Interviewer: The target is a bacterial nuclear transport factor 2 family protein: MKMTYDEFAAWIDEYFEVFNKYGQDPDEIHRMDKYFSKDVVYNPYIAYVGKVEGRENWYKVLTSHPSGIERLTPEHLVIDERQQVFVAQIRTDIIDRDTQELLLTKRYLCRYPLVEEEGAMKIARLDFFWEILPTGALEIDDVFERDWKKNPDGPQRLES

The starting binder is a nanobody: QLQLVESGGGLVQAGGSMRLSCAASGTTIRRPDGWHRQAPGKQRELVAKIYLGVLIYDDSVKGRFTISRDNTKNTVYLQMNSLKVEDTAVYYCAALEYSSNFKTYWGQGTQVTVSS

The two are predicted to dock like this:
């Protein structure tokens, strides 16, 4: 059932609040089921990477880097009530889980088309468009790579 | 300087198997993480990728090809089973640079030829 503009804005505020609290926690990631379609597609728009298809795979991405905490601050929103789509300019702060040190800050735009699923509106896609940082700067994936070292077949498995 | 070296290509009968390896030398901040292929007259296409805990495969190879990585050897592998003639291509190892701009670095390529 489509949301009115005010309902959509409140839903977005709740989404970011819940994401920041639970969106990397493998024991609590199921709380994000309210916001993500089963068939959600994450497109990082990084050349030669492809797309991550399905909510299960998206949760694997989100929980694959427990040592780097993401804090998302939506700085600007563009809400299209008629199409049930929003765009957010997001500041992402990556914080070391153990030391609480701010490791980096990066901005991106994300386009979030919604779809009706099981009587509720849910995110169908995440289309990410990233800030270009200076050559040689630390990148988000460099921080997340720290969790890879114990998995010879690929990214580190997260413990639930 | 990063250098990617593929090995394991060659001629194989349809239905057969082949394993490709790609070792990276130089800086360890660029890790091999993917395989692409290019047939004559075609664009280079993604075959398999390791991205943030997720293995991504082109639909044409799902269930037949397996990507894996040994981080201690800075090496990525592609196990190719149930090979078909349409898998014939030059296969390229790829590494995504984590430094700014997300540039992909390529190996020289290795020929895989599948005969009927």
């Amino acid at each position: 059932m489509k949301m009115t503009y005010d309902e959509f804005a409140a839903w977005i505020d709740e989404y970011f609040e819940v994401f920041n609290k639970y969106g990397q926690d493998p024991d609590e990631i199921h709380r994000m089921d309210k916001y993500f379609s089963k068939d959600v597609v994450y497109n990082p728009y990084i050349a030669y990477v492809g797309k991550v298809e399905g909510r299960e795979n998206w949760y694997k991405v989100l929980t694959s880097h427990p040592s780097g905490i993401e804090r998302l601050t939506p700085e600007h929103l563009v809400i299209d009530e008629r199409q049930q789509v929003f765009v957010a300019q997001i500041r992402t702060d990556i914080i070391d889980r153990d030391t609480q040190e701010l490791l980096l800050t990066k901005r991106y735009l994300c386009r979030y088309p919604l779809v009706e699923e099981e009587g509720a509106m849910k995110i169908a896609r995440l289309d990410f468009f990233w800030e270009i940082l200076p050559t040689g700067a630390l990148e988000i994936d460099d921080v997340f790579e720290r969790d890879w070292k114990k998995n010879p077949d690929g990214p580190q498995r997260l413990e639930s | 300087q990063l250098q990617l070296v593929e090995s394991g290509g060659g001629l194989v009968q349809a239905g057969g198997s082949m394993r490709l390896s790609c070792a990276a030398s130089g800086t360890t901040i660029r890790r091999p993480d993917g395989w692409h292929r290019q047939a004559p007259g075609k664009q280079r296409e993604l075959v398999a990728k390791i991205y943030l805990g997720v293995l991504i495969y082109d639909d044409s190879v799902k269930g037949r090809f397996t990507i894996s990585r040994d981080n201690t050897k800075n090496t990525v592998y592609l196990q190719m089973n149930s090979l078909k003639v349409e898998d014939t291509a030059v296969y390229y190892c790829a590494a995504l640079e984590y430094s700014s701009n997300f540039k992909t670095y390529w190996g020289q390529g290795t020929q895989v030829t599948v005969s009927s």

How does it sit?

Designer: With each chain numbered sequentially, binder Y51, L52 and V54 in CDR2 meet the target between Y42 and S64. In CDR3, L96 and F102 cover target I46, while Y98 lies against target D141, D142 and E145. Binder H36, T104 and W106 surround target Y48. All structures and outcomes here come from comparing computed models, and none is measured.

Interviewer: With L52->N, V54->K and F102->W, does the binder become less sticky?

Designer: Yes, it is predicted to be far less sticky. Binder L52 and V54 originally touch target V61, and F102 touches target I46. Polar replacements and a bigger ring may suit those greasy spots poorly, but no reliable pose emerges to check.

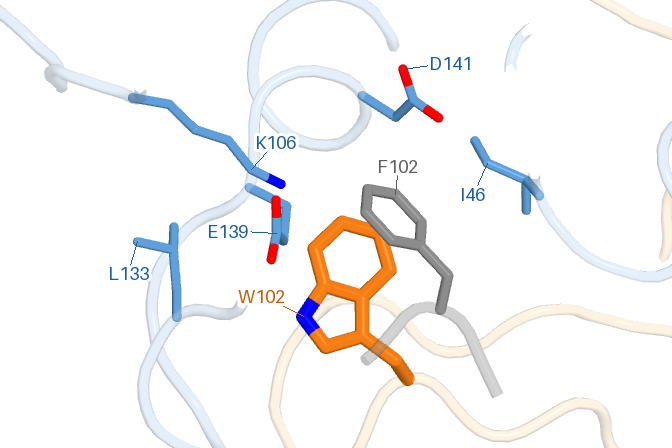
F102->W is overlaid on the baseline pose near target I46 and L133, with the old side chain gray, the new orange and target residues blue. Only one of the repeated predictions is pictured each time, with dashes for its possible hydrogen bonds; the text counts only contacts that most of the models share.

Interviewer: I56->G with S100->M: keep or toss?

Designer: Toss; predicted binding worsens sharply, and placement becomes uncertain. Binder I56 only grazes target V49, K51 and V52, and binder S100 has no stable partner, so the contacts don't explain it.

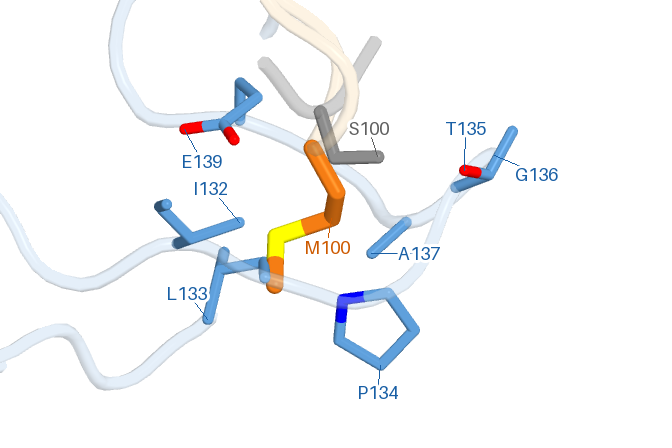
S100->M is overlaid on the baseline pose near target I132 through A137.

Interviewer: Do I50->F, Y51->M and S100->Y make it stickier?

Designer: No, much less sticky in the model, with no clear docking. Of these binder residues, only Y51 steadily engages the target, including a hydrogen bond to its Y42. Losing that ring is a plausible but unisolated cause.

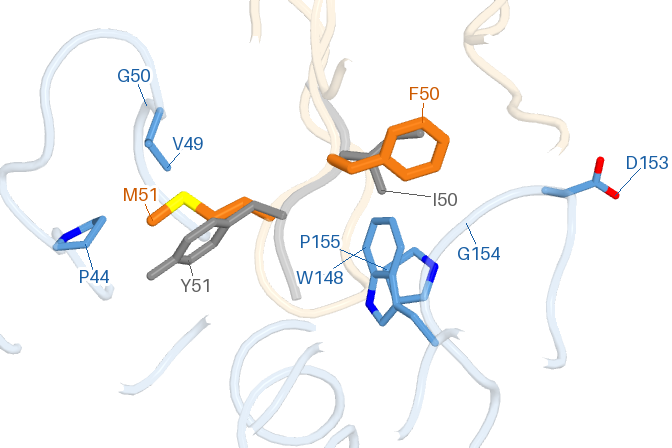
Y51->M and I50->F are overlaid on the baseline pose near target P44, V49 and W148.

Interviewer: Do L52->N, S100->W and F102->M strengthen or weaken the complex?

Designer: They greatly weaken the predicted complex and leave its geometry unresolved. The binder's hydrophobic cover over target V61 and I46 may suffer, though the new tryptophan could also matter.

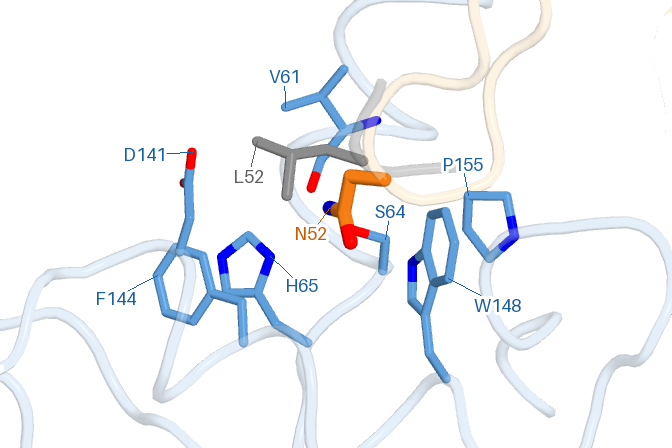
L52->N is overlaid on the baseline pose near target V61 and S64.

Interviewer: Would I56->Q, Y98->I and N101->Y be a step backward?

Designer: Yes, computed binding falls steeply. Isoleucine cannot reproduce binder Y98's hydrogen bond to target E145, while the other positions start with only glancing contacts. Without a trustworthy pose, the cause stays open.

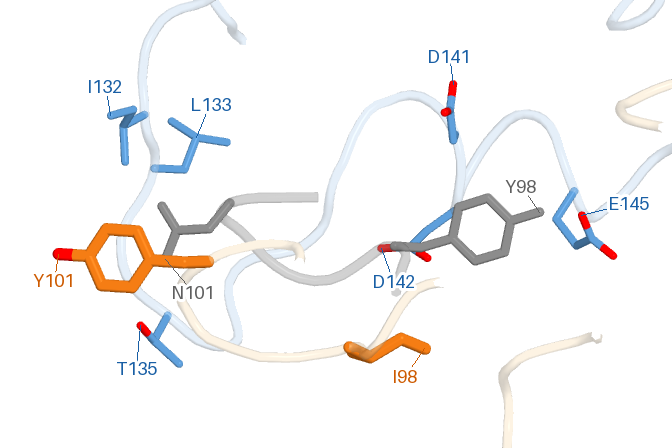
Y98->I and N101->Y are overlaid on the baseline pose near target I132, D141 and E145.

Interviewer: With N101->I and T104->F, is it less sticky?

Designer: Yes, less sticky by prediction. Binder N101 skims the target loop around I132, and binder T104 rests on target Y48. Phenylalanine might crowd that tyrosine, but the new arrangement is uncertain.

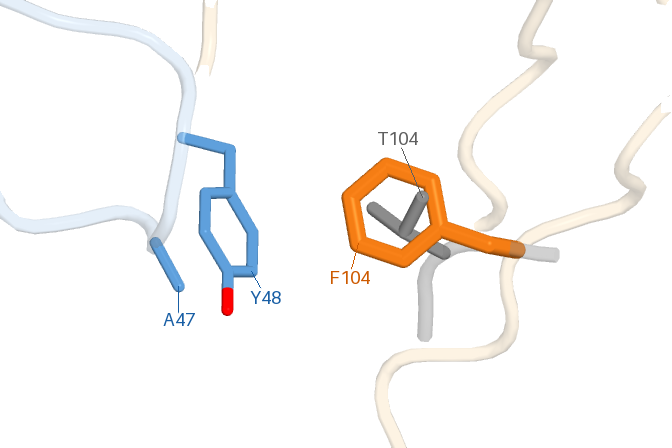
T104->F is shown beside target A47 and Y48.

Interviewer: Y51->V alone: keep or toss?

Designer: Toss; modelled binding is far worse, with no dependable pose. The binder's tyrosine spans target Y42, P44, V49 and V52. Valine is hydrophobic but probably too short to fill that patch.

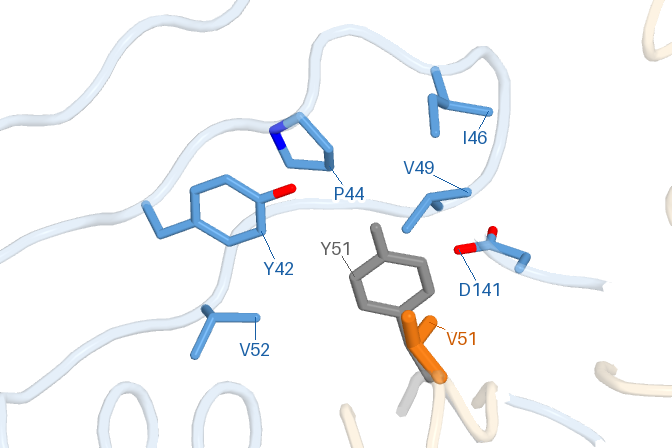
Y51->V is overlaid on the baseline pose near target Y42, P44 and V49.

Interviewer: Do I50->L and F102->L make it stickier?

Designer: No, it is expected to be far less sticky, and its position is unclear. Leucine may cover target I46 less well than a ring. Binder I50 has no regular target contact but might support CDR2's shape.

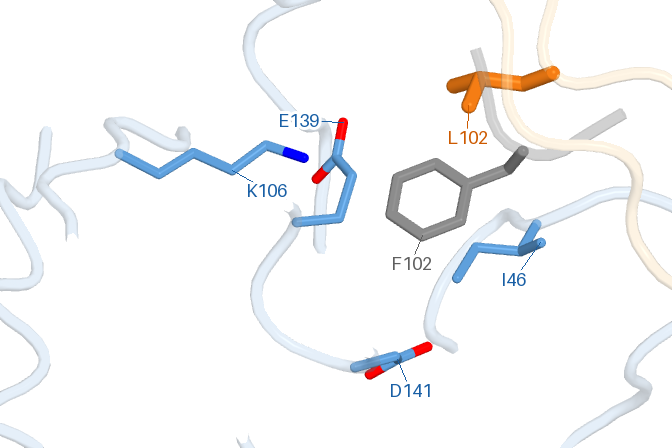
F102->L is overlaid on the baseline pose near target I46 and K106.

Interviewer: Do Y51->N, S100->D and N101->G strengthen or weaken the complex?

Designer: They weaken it severely in the prediction, which finds no convincing fit. The binder trades a ring for a small polar group at the patch around target V49, and glycine may loosen CDR3. The starting design remains the baseline.

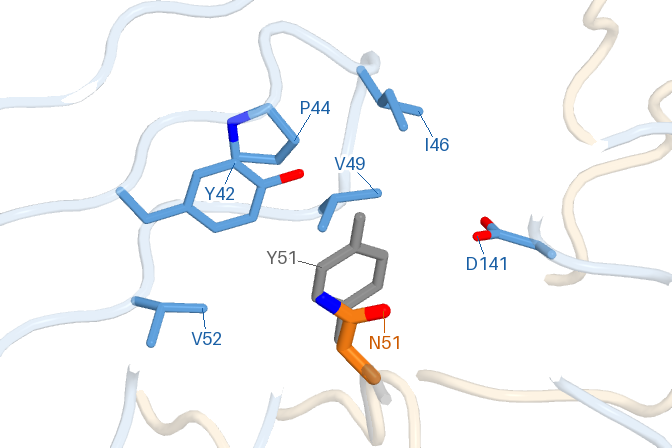
Y51->N is overlaid on the baseline pose near target Y42, V49 and V52.

Interviewer: Would I29->K with L52->F be a step backward?

Designer: No, a predicted step forward, and both enter the baseline. In CDR1, previously unengaged position 29 forms a salt bridge with target D142. Where leucine met target V61 and S64, binder F52 also reaches target H65 and F144. The pose shifts, costing binder R31 its salt bridge to target E145. The new charge pair, the broader ring or both could account for the gain.

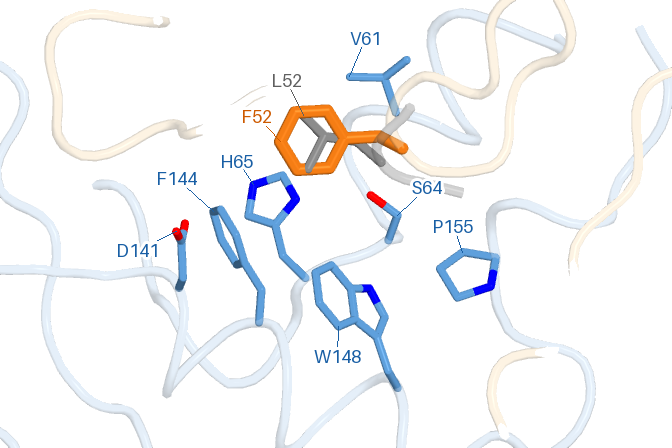
L52->F is shown among target V61, S64, H65 and F144.

Interviewer: With L55->E, does the binder become less sticky?

Designer: No, about equally sticky in the model, so the baseline stands. This CDR2 position lets go of target L158 and E159 as the pose shifts, suggesting that contact with the target's tail adds little.

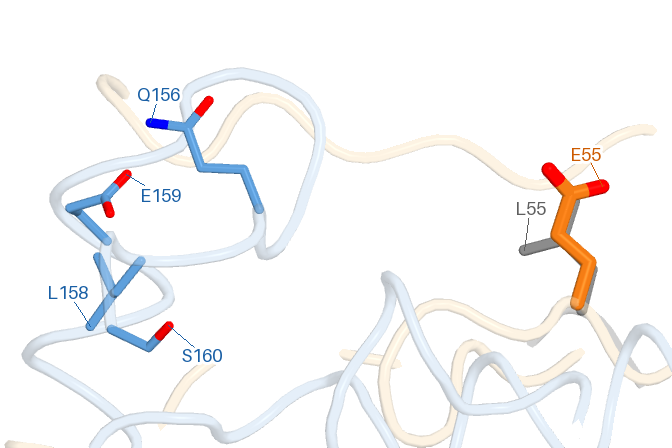
L55->E is shown near target L158 and E159.

Interviewer: Y51->F: keep or toss?

Designer: Keep; predicted binding improves, making this the baseline. The binder's ring gives up its hydrogen bond to target Y42 and its contact with V61, but still lies against target Y42, V49 and V52 and adds I46. Given the valine result, this largely nonpolar patch seems to want the ring without needing the hydroxyl.

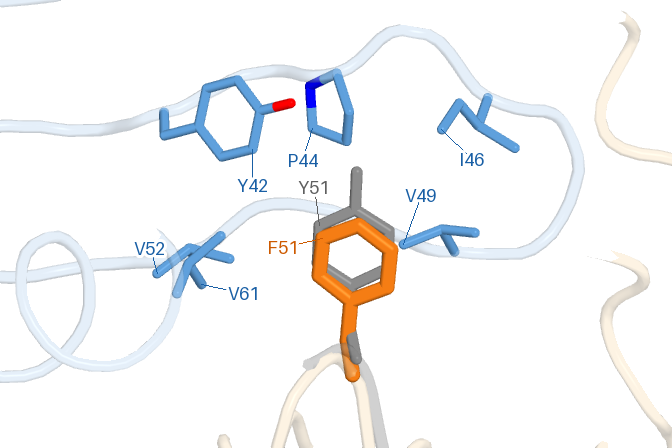
Y51->F is shown among target Y42, I46, V49 and V52.

Interviewer: Do G53->L and L55->E make it stickier?

Designer: No, less sticky as computed, so the baseline holds. Binder G53's backbone hydrogen bond to target K60 gives way to leucine contacts with target S64, W148, N151 and P155. Binder F52 loses target S64, and position 55 stays unengaged. Leucine may be disturbing its neighbor's fit.

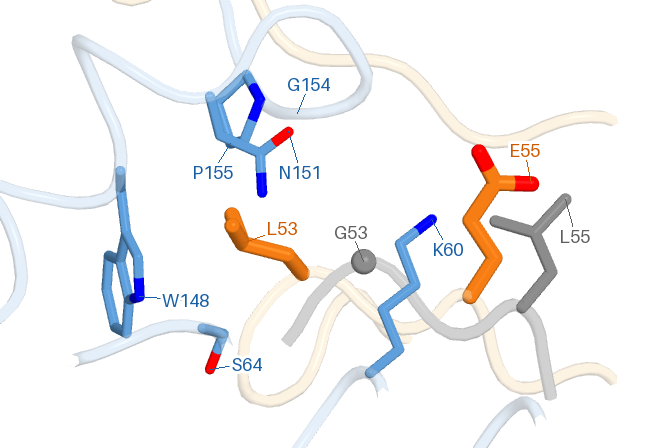
G53->L and L55->E are shown near target K60, S64, W148 and P155.

Interviewer: Do E97->K and Y98->Q strengthen or weaken the complex?

Designer: They weaken the modelled complex and are dropped. Binder E97 sits near the like charges of target E139 and D141, whereas lysine pairs with E139. However, binder R30 loses its own bridge to that residue. Binder Q98 keeps the backbone hydrogen bond to target D141 but lacks tyrosine's contacts with target F144 and W148. Those losses may outweigh the better charge match.

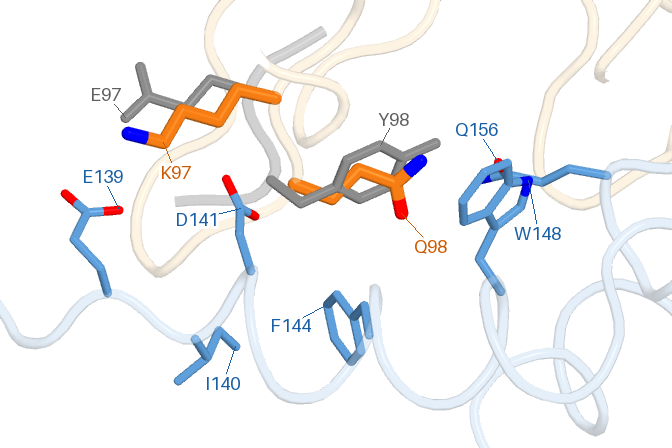
E97->K and Y98->Q are shown near target E139, D141 and F144.

Interviewer: Would G53->L, L55->E and Y98->W be a step backward?

Designer: No, a step forward in predicted binding, and all three join the baseline. Binder W98 leaves tyrosine's site by target F144 and W148 to lie across target I46, W130, E139, I140 and D141. In the shifted pose, binder L53 meets target S64 and W148, while binder E55 just brushes target P155. The other two changes fare worse without it, so tryptophan makes the difference, probably because its broad ring bridges this patch.

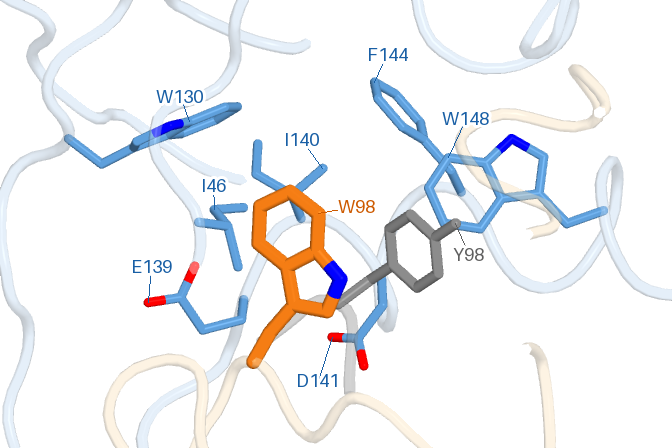
Y98->W is shown among target I46, W130, I140 and D141.

Interviewer: With L53->A, E55->R and I56->L, is it less sticky?

Designer: Yes, far less by prediction, so none is kept. Alanine shortens the binder's reach toward target W148, arginine reverses a charge, and leucine alters the branching against target K51 and V52. Any could matter, and the pose is too uncertain to tell.

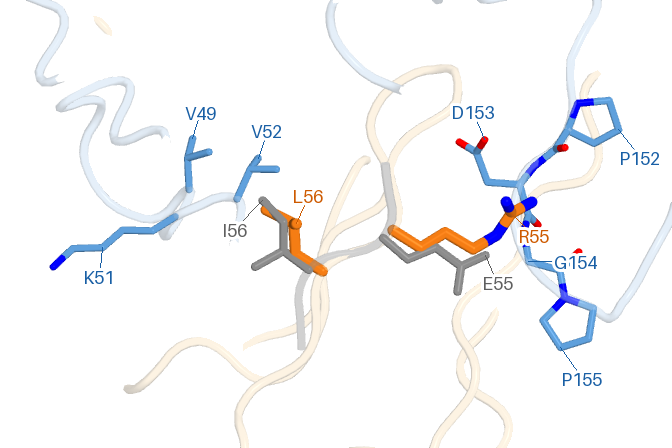
I56->L and E55->R are overlaid on the baseline pose near target K51, V52 and P155.

Interviewer: R31->K: keep or toss?

Designer: Either; expected binding is about the same, so the baseline retains arginine. It only grazes target W148 and K149, and lysine grazes just K149, consistent with a mild swap at the rim.

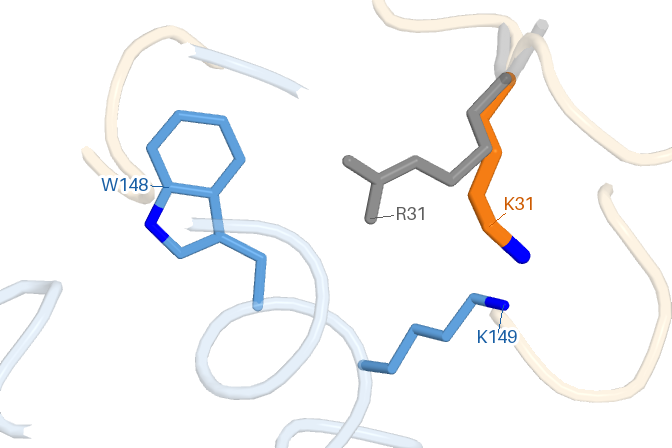
R31->K is shown beside target W148 and K149.

Interviewer: Which design comes out best?

Designer: The one carrying I29->K, Y51->F, L52->F, G53->L, L55->E and Y98->W has a confidently modelled interface and is predicted to bind far better than the start: QLQLVESGGGLVQAGGSMRLSCAASGTTKRRPDGWHRQAPGKQRELVAKIFFLVEIYDDSVKGRFTISRDNTKNTVYLQMNSLKVEDTAVYYCAALEWSSNFKTYWGQGTQVTVSS

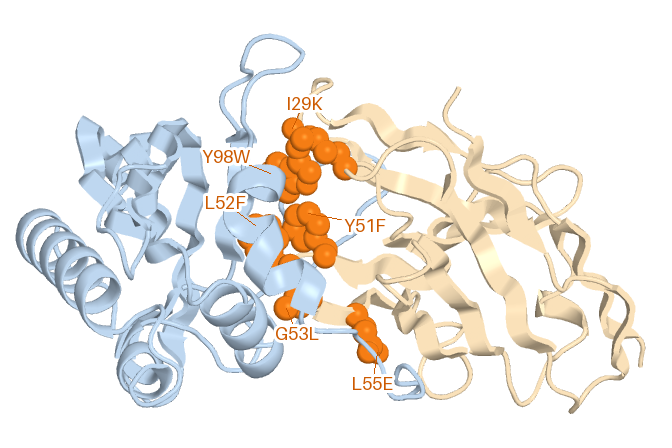
The whole final complex is shown with the target pale blue, the binder pale orange and the changed side chains as orange spheres.

Interviewer: What does this target want from a binder?

Designer: The predictions favor aromatic rings on its hydrophobic patches. The clearest cases are binder F51 against target Y42, I46 and V49, and binder W98 against target I46 and W130. Binder F52, by target V61 and F144, is favored together with a positive K29 opposite target D142. Supporting contacts come from binder V54 on target V61, binder L96 and F102 on target I46, and binder H36, T104 and W106 around target Y48.

The predictions argue against giving up the ring at binder position 51. From combined changes, they also caution against asparagine at 52, nonaromatic residues at 98 or 102, replacing I56, and adding L53 without W98.